# Designing a minibinder for CheD, substitution by substitution

The target is the probable chemoreceptor glutamine deamidase CheD from Gammaproteobacteria.

Target sequence: MKMIGTKNKSSSPDGTHSRFLLPGEFFFGGPKCQINTLLGSCIAITLWHPKLKIGGMCHFVLPSRRNSKALLPSDYDYNGSYCDEVMVLFEREALQRGTNLKDYVAKIFGGSNMLANSTLDENDLIGTKNTEAAVNHLAEKGISLLIAHVGEKGHRRIAFDIETGDVWVKHVALQKFIPDNL

Starting binder sequence: MEKEEFRFEARGKEYEASPDDITFSFKENKLIVRSKEDPENVLSVIELEENGVLLIKTRGDFEFRL

This is the structural model for those sequences.
């Protein structure tokens, strides 16, 4: 096994820079970058430019913090914790590099439903809502979604290699020996 | 000898997975990955959707290169 999440963060033998994203954090760069995170119900969106070998990753927690389409001030502080706001951050980074979001390919990861046993409708679970938000926002921006490794239970550790566009995923399932909240 | 790396293809690109002791079958346009020791234990379902998205759902401990 050669999972990227166990490599030294500060450096690698091939000079690749390694980063770990906390919830709400966001990175855009490359090519020689590896971006790691740990996901429960949160979603990582990876964007990758197949020709330039640049891209980014987010770790959003919720679909939105806004219930209204009220006009936002020009100095609004967009936050990577929210799917709708991280899309703006991605667009800004792509424009700074002279690219269009439609030039990138997307993959999404996470959105697990963390309850070991749940009677809730799956459509009401936050992991499912986060997954739907990611899919819908990517479609609205015309960004090709290639892979969705989403849902189910447990945790995902991922490593995005921006130079290659590949994403390493380790899924650790929940054990079902703990019954529903008796 | 019993450890398997398996590859699968979607949209002309190959992907890798490194499961422990699995069997797999193809049913209804889905690749179903099962535990060799407990074949009723579905570990992963891999489906290429009509919209071109490769959907991967996993219930066991799995590693992928995507």
């Amino acid at each position: 096994m050669k999972m990227i999440g166990t490599k030294n963060k500060s450096s690698s033998p091939d000079g690749t820079h390694s980063r770990f994203l906390l919830p709400g954090e966001f990175f855009f760069g490359g090519p020689k970058c590896q971006i790691n995170t740990l996901l429960g119900s949160c979603i990582a969106i990876t964007l990758w430019h197949p020709k330039l070998k640049i891209g980014g990753m987010c770790h959003f927690v919720l679909p939105s913090r806004r219930n209204s389409k009220a006009l936002l001030p020009s100095d609004y502080d967009y936050n990577g914790s929210y799917c709708d706001e991280v899309m703006v951050l991605f667009e800004r980074e792509a424009l700074q590099r002279g690219t269009n979001l439609k030039d990138y390919v997307a993959k999404i990861f996470g959105g697990s439903n963390m309850l070991a046993n749940s009677t809730l409708d799956e459509n009401d679970l936050i992991g499912t809502k986060n997954t739907e938000a990611a899919v819908n926002h990517l479609a609205e921006k015309g960004i090709s979604l290639l892979i969705a490794h989403v849902g189910e239970k447990g945790h995902r550790r991922i490593a995005f290699d921006i130079e290659t566009g590949d994403v390493w995923v380790k899924h650790v399932a929940l054990q079902k020996f703990i019954p529903d909240n008796l | 000898m019993e450890k398997e790396e398996f590859r699968f293809e979607a949209r002309g690109k190959e992907y890798e997975a490194s499961p422990d002791d699995i069997t797999f079958s193809f049913k209804e346009n889905k690749l179903i990955v099962r535990s060799k020791e407990d074949p009723e234990n579905v570990l992963s379902v891999i489906e290429l959707e009509e919209n071109g998205v490769l959907l991967i759902k996993t219930r066991g401990d799995f590693e992928f290169r995507l």

Every structure and outcome here is a computer prediction, and none has been measured at the bench.

## What do Arg7→Leu, Phe64→Tyr and Arg65→Trp do to the binder?

Result: The modelled interaction gets much weaker. In the starting binder, Phe64 rests against target His149, Arg65 forms a salt bridge with target Asp166, and Arg7 has no steady partner. The mutant cannot be placed reliably, and no single substitution can take the blame. The starting binder remains the template, the design each mutant is built from and compared with until one improves on it.

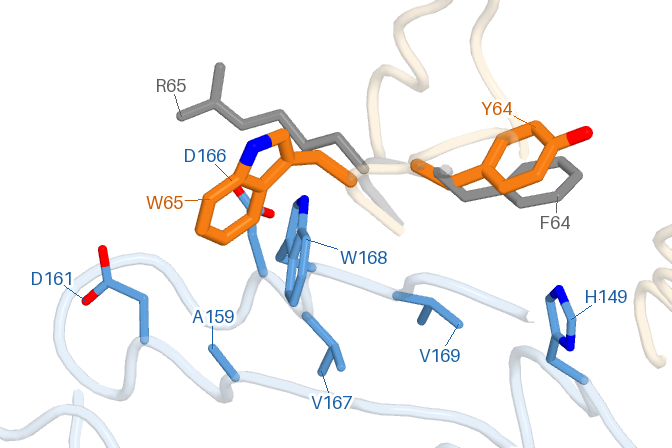
Arg65→Trp and Phe64→Tyr near target His149, Asp166 and Trp168, with old side chains gray, new ones orange and target residues blue. These views use one predicted model apiece and draw its polar contacts as dashes; the text counts only contacts that most of the models share.

## What about Arg7→Leu alone?

Result: Predicted affinity is far lower, and no convincing complex emerges. Binder Arg7 has no lasting target contact to lose, so the contacts do not explain the drop.

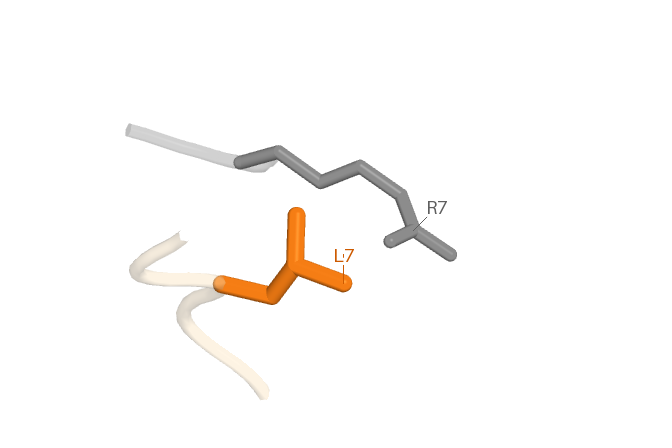
Arg7→Leu overlaid on the template's pose, with no target residue near enough to draw.

## How does Leu55→Met fare?

Result: It is predicted to be harmful. Both side chains lie against target Ala148. Methionine is more flexible than leucine, so it may cost more to hold still for the same contact.

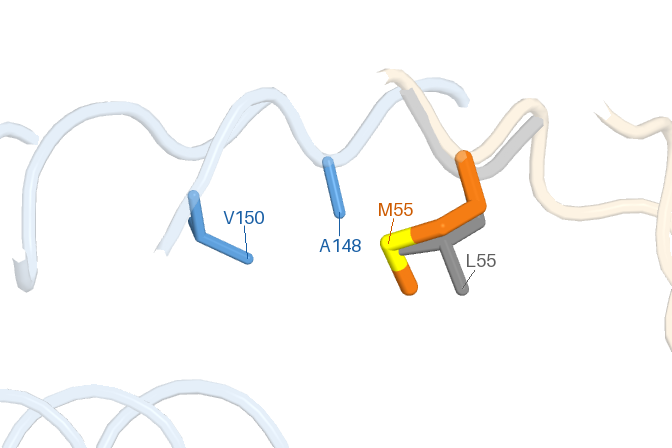
Leu55→Met beside target Ala148 and Val150.

## What happens when Arg7→Leu is paired with Arg65→Trp?

Result: The pair is predicted to be harmless, with no gain, so the template stays. Binder Leu7 makes backbone hydrogen bonds with target Ile4 and Gly5. Binder Trp65 gives up the salt bridge but still touches target Trp168, and it reaches target Lys9, Ser10 and the Ser11 backbone.

The broad tryptophan ring may help hold the target's N-terminal segment, offsetting the cost of Leu7 alone. The first mutant differs from this one only by Tyr64, which is therefore unfavorable in this setting.

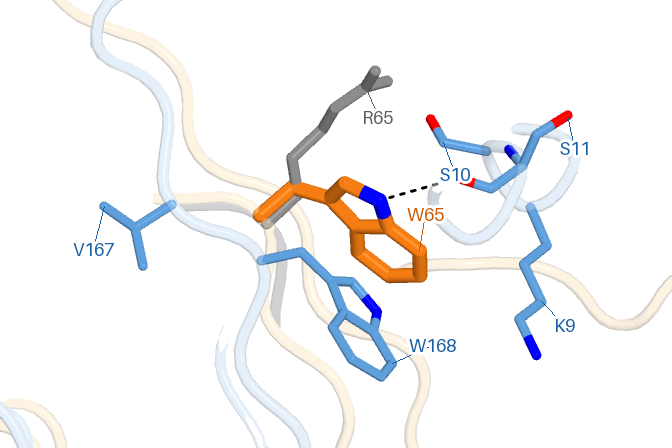
Arg65→Trp near target Lys9, Ser10, Ser11 and Trp168, with the old binder overlaid on the new pose.

## Does Leu55→Ile make a difference?

Result: The predicted effect is negative. Leucine sits against target Ala148, whereas isoleucine only grazes it. Branching closer to the backbone probably puts its bulk in a less useful place.

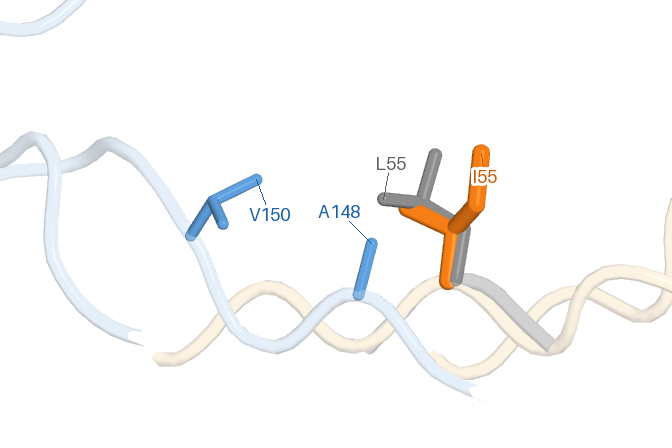
Leu55→Ile beside target Ala148 and Val150.

## What comes of Val53→Arg, Leu54→His and Arg65→Tyr?

Result: Together they are predicted to diminish binding sharply. In the template, Val53 and Leu54 meet target Leu145 and Ile147, respectively; the mutant has no dependable placement. Polar side chains may suit this hydrophobic patch poorly, but tyrosine also cannot keep the salt bridge of binder Arg65, so the cause is unresolved.

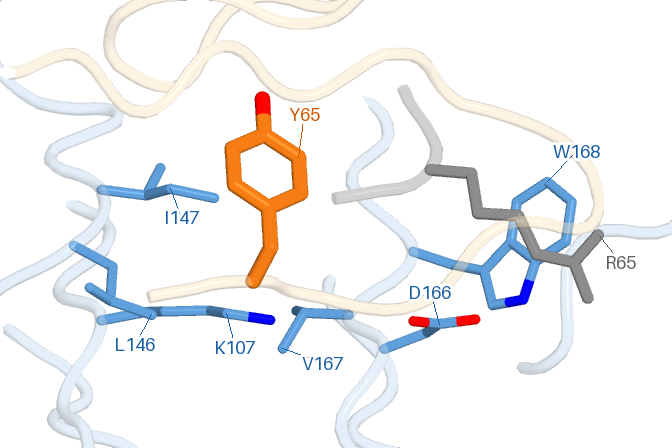
Arg65→Tyr overlaid on the template's pose, with target residues including Asp166, Val167 and Trp168.

## How does the binder respond to Ile56→Phe?

Result: The modelled interaction becomes far weaker, leaving the binding mode uncertain. Binder Ile56 touches target His149 while its backbone pairs with target Ala148 and Val150. A bulky ring may not fit without disturbing that strand pairing.

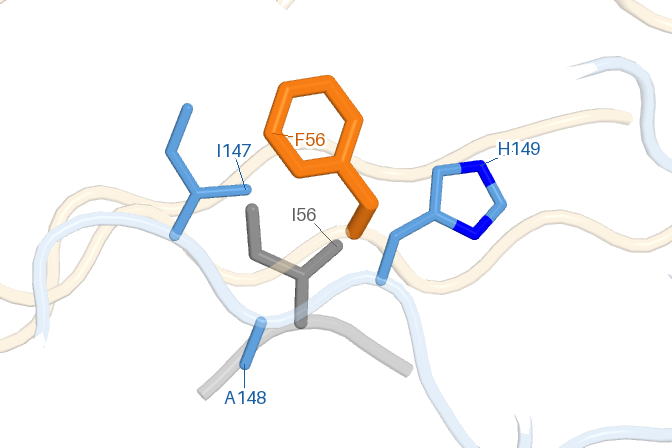
Ile56→Phe near target Ile147, Ala148 and His149.

## What do Phe64→Tyr and Arg65→Trp do together?

Result: They are predicted to be very harmful. The template's contacts with target His149, Asp166 and Trp168 give way to a complex too uncertain to interpret. The first mutant fares similarly, so this pair does poorly in the starting binder with or without Leu7.

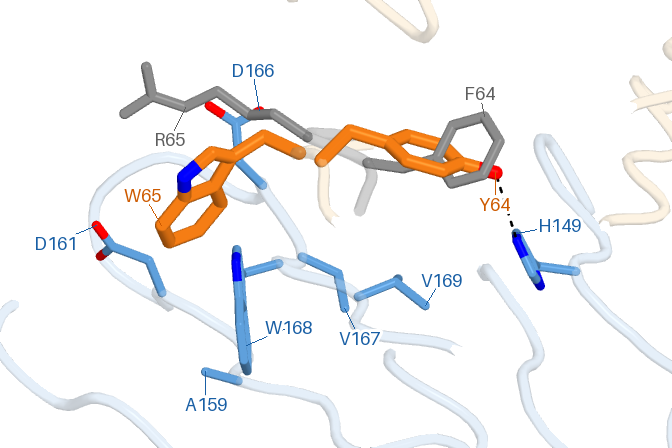
Arg65→Trp and Phe64→Tyr near target His149, Asp166, Trp168 and Val169.

## Where do Leu55→Ala, Thr58→Ser and Phe64→Leu lead?

Result: Predicted affinity is lower. Binder Ala55 hardly reaches target Ala148, and binder Leu64 loses the contact with target His149. Binder Ser58 replaces threonine's packing against target His171 with a backbone hydrogen bond, and also bonds to His149.

Elsewhere, binder Lys13 loses its salt bridge to target Asp166, and binder Phe62 its backbone pairing with target His171. The new bonds apparently do not cover these losses.

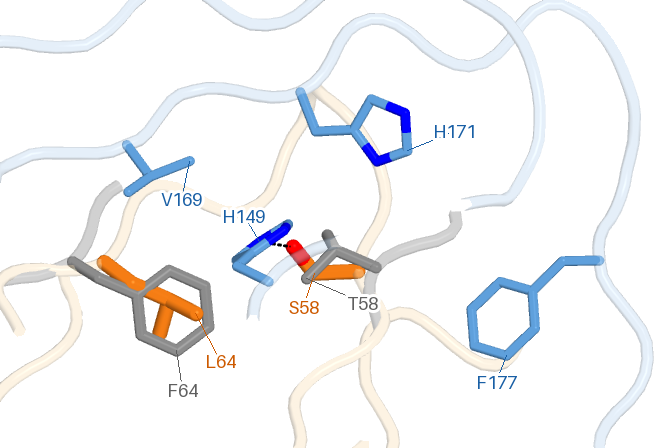
Phe64→Leu and Thr58→Ser near target His149, Val169 and His171, with the old binder overlaid on the new pose.

## What is the effect of Tyr15→Phe?

Result: The predicted effect is strongly negative. The ring still meets target Ile147, but the binder shifts. Its Arg11 and Asp61 lose hydrogen bonds to the target backbone at Leu146 and Ala173, although its Thr58 gains one to target His149. The tyrosine hydroxyl may help set the binder's shape or orientation.

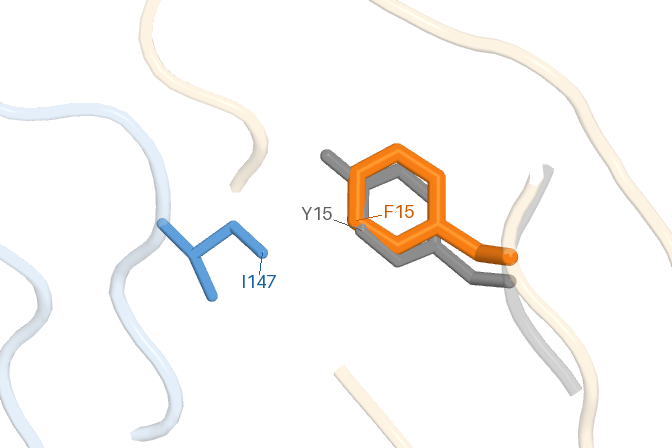
Tyr15→Phe beside target Ile147.

## Does Gly60→Ser matter?

Result: Predicted affinity is about the same, and the template keeps glycine. Its backbone hydrogen bond to target His171 gives way to glancing contacts with target His171 and Ala173, suggesting that this bond is dispensable.

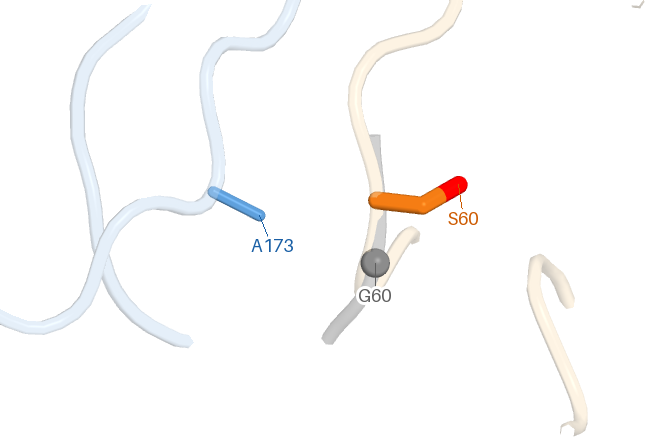
Gly60→Ser near target Ala173.

## How does Phe64→Leu behave on its own?

Result: It is predicted to diminish binding greatly. Backbone pairing with target Val169 survives, but leucine lacks the ring's contact with target His149. Binder Arg11 and Lys13 also lose their bonds to target Leu146 and Asp166. A flat aromatic face probably suits the histidine better. The earlier triple mutant with Leu64 suffers less, so its other substitutions may partly compensate.

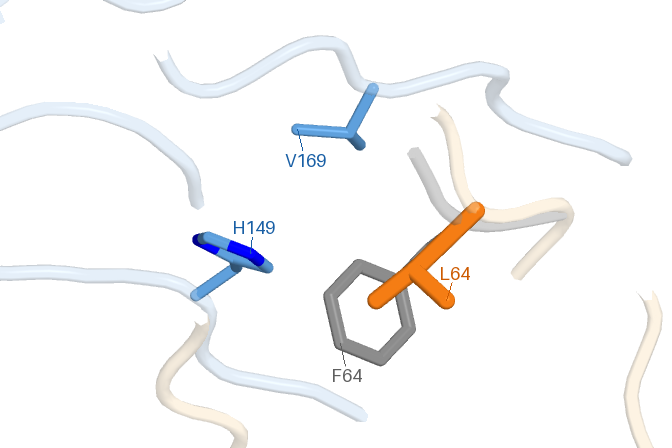
Phe64→Leu beside target His149 and Val169.

## What follows from Arg65→Ser?

Result: Predicted affinity falls steeply, and the mutant finds no trustworthy position. Arginine pairs with target Asp166 and lies against target Trp168. Serine is uncharged and probably too short to cover that ring.

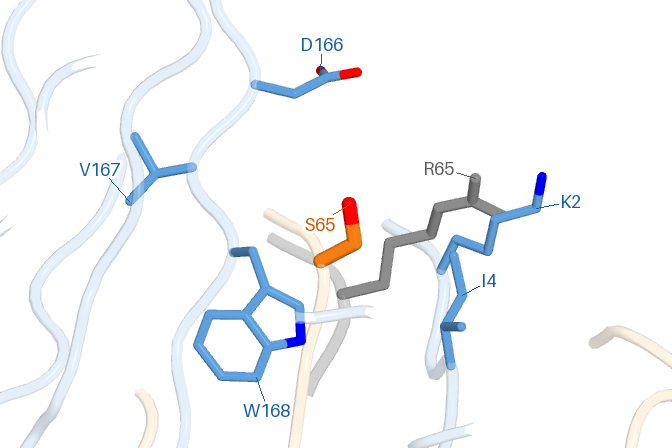
Arg65→Ser with target Lys2, Ile4, Asp166 and Trp168.

## What about combining Arg7→Leu, Asp21→Asn and Arg65→Trp?

Result: This combination is predicted to boost binding, and it becomes the template. Binder Leu7 again pairs with the backbone of target Ile4 and Gly5, while binder Trp65 trades the salt bridge for contacts with target Lys9, Ser10 and Ser11 and stays against Trp168.

Only Asp21→Asn separates this mutant from the neutral pair, so it makes the difference here. Neither residue at this loop position steadily touches the target. Removing a negative charge may act indirectly, but the contacts offer no explanation.

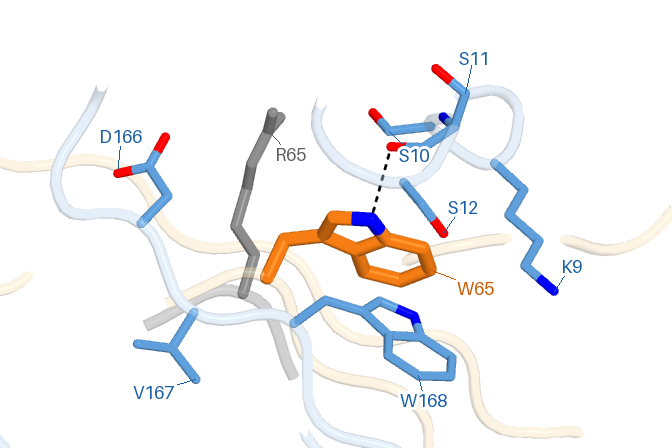
Arg65→Trp among target Lys9, Ser10, Ser11, Asp166 and Trp168.

## What does Glu5→His change?

Result: The modelled interaction gets stronger, and His5 joins the template. Histidine keeps the backbone pairing with target Lys7 and rests against target Lys9 and Ser10, without glutamate's hydrogen bonds to their backbones. Binder Glu4 gains contact with target Thr6, while binder Gly60 loses its bond to target His171. Fit against the target's N-terminal loop may matter more than the lost bonds.

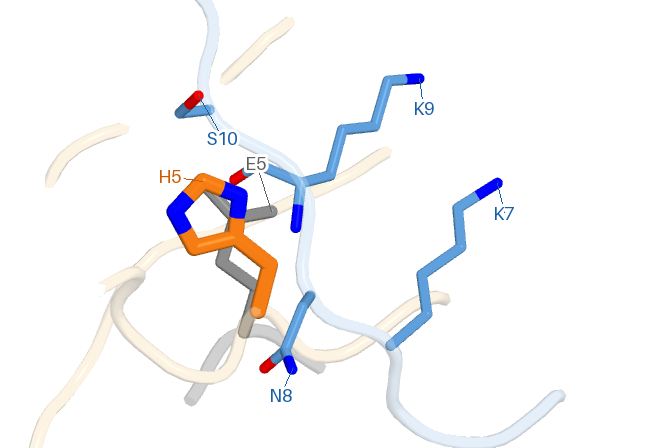
Glu5→His beside target Lys7, Asn8, Lys9 and Ser10.

## How do Glu2→Ser and His5→Glu turn out?

Result: The pair is predicted to be harmful. Binder position 2 only brushes target Asn8 with either residue. Binder Glu5 recovers its hydrogen bonds, and binder Glu4 stops packing against target Thr6. The return to glutamate is the likely cause, given the previous mutant, though Ser2 may contribute.

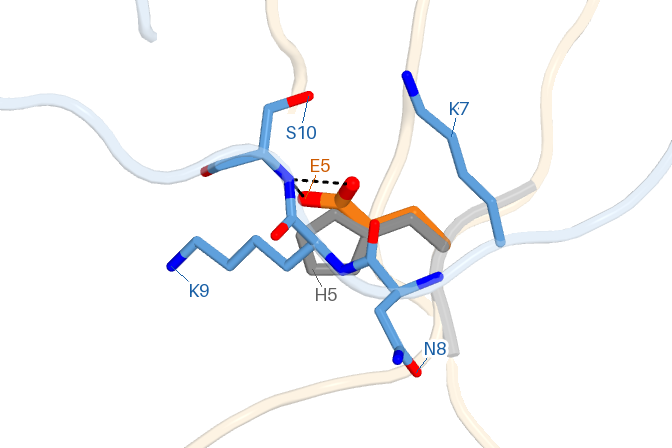
His5→Glu beside target Lys7, Asn8, Lys9 and Ser10.

## What happens with Phe6→His?

Result: The modelled interaction is much weaker, with no well-defined complex. Binder Phe6 lies against target Met3, a hydrophobic partner that probably favors phenylalanine over the smaller, more polar histidine.

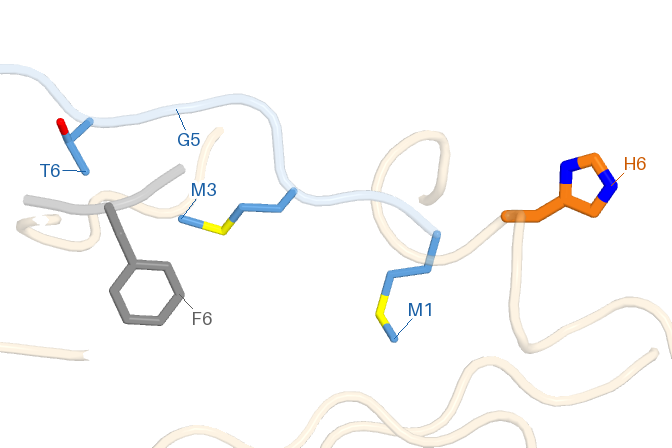
Phe6→His overlaid on the template's pose, near target Met1, Met3, Gly5 and Thr6.

## How do Pro19→Gly and Phe64→Tyr fare?

Result: They are predicted to be helpful, and both enter the template. Binder Tyr64 keeps the contact with target His149 and the backbone pairing with target Val169, and now also packs against that valine. Binder position 19 has no steady target contact before or after. Binder Glu16 gains contact with target Ser10 and binder Gly60 regains its bond to target His171, while binder Glu4 and His5 lose bonds to target Thr6 and Lys7.

Tyr64 does badly in earlier mutants, so context matters. Glycine's flexibility or the intervening substitutions may accommodate it, but neither new substitution can be credited alone.

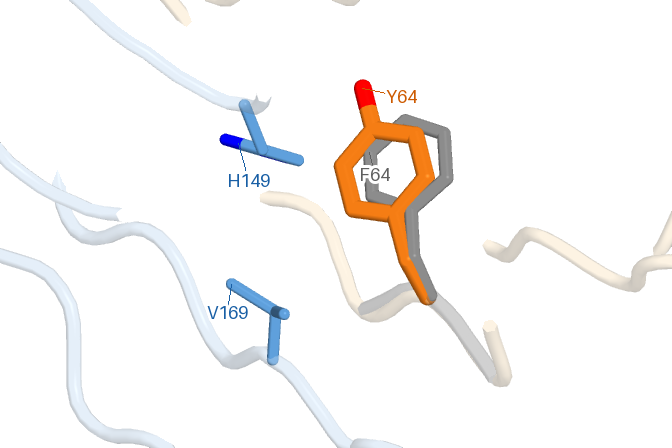
Phe64→Tyr beside target His149 and Val169.

## The resulting binder

The best design carries Glu5→His, Arg7→Leu, Pro19→Gly, Asp21→Asn, Phe64→Tyr and Arg65→Trp. Its predicted binding is far stronger than the starting binder's, and its interface is modelled with confidence.

Final binder sequence: MEKEHFLFEARGKEYEASGDNITFSFKENKLIVRSKEDPENVLSVIELEENGVLLIKTRGDFEYWL

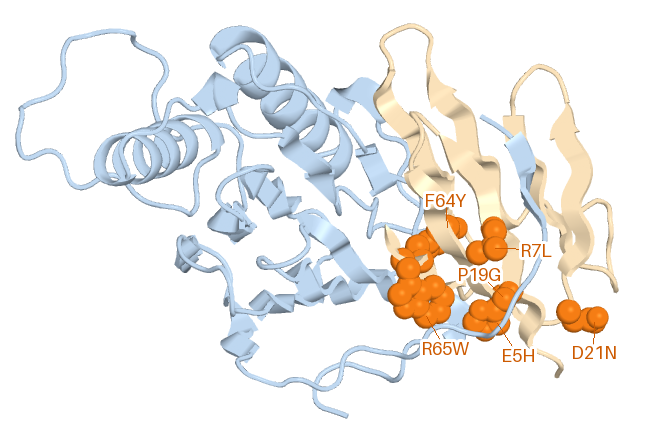
The whole final complex, with the target pale blue, the binder pale orange and side chains that differ from the start as orange spheres.

## What CheD wants from a binder

The predictions favor backbone pairing along three stretches of the target. Binder Leu54 and Ile56 pair with target residues between Leu146 and Val150. Binder Phe62, Tyr64 and Leu66 pair with those between Val167 and His171, and binder Leu7 and Glu9 with the target's N-terminal strand.

Around that framework, they favor closely fitted binder side chains: leucine at 55 against target Ala148, isoleucine at 56 and an aromatic ring at 64 against target His149, and tyrosine at 15 against target Ile147. Toward the target's N-terminus, they prefer histidine at binder position 5, phenylalanine at 6, and Leu7 together with Trp65, supported by Asn21 away from the interface. Hydrophobic residues at binder positions 53 and 54 look preferable too, though the evidence comes from a combined mutant.

The predictions disfavor methionine or isoleucine at binder position 55, phenylalanine at 15 or 56, histidine at 6, leucine at 64 and serine at 65. They also caution against transferring Leu7 or Tyr64 in isolation, since each appears both in very poor mutants and in the best design.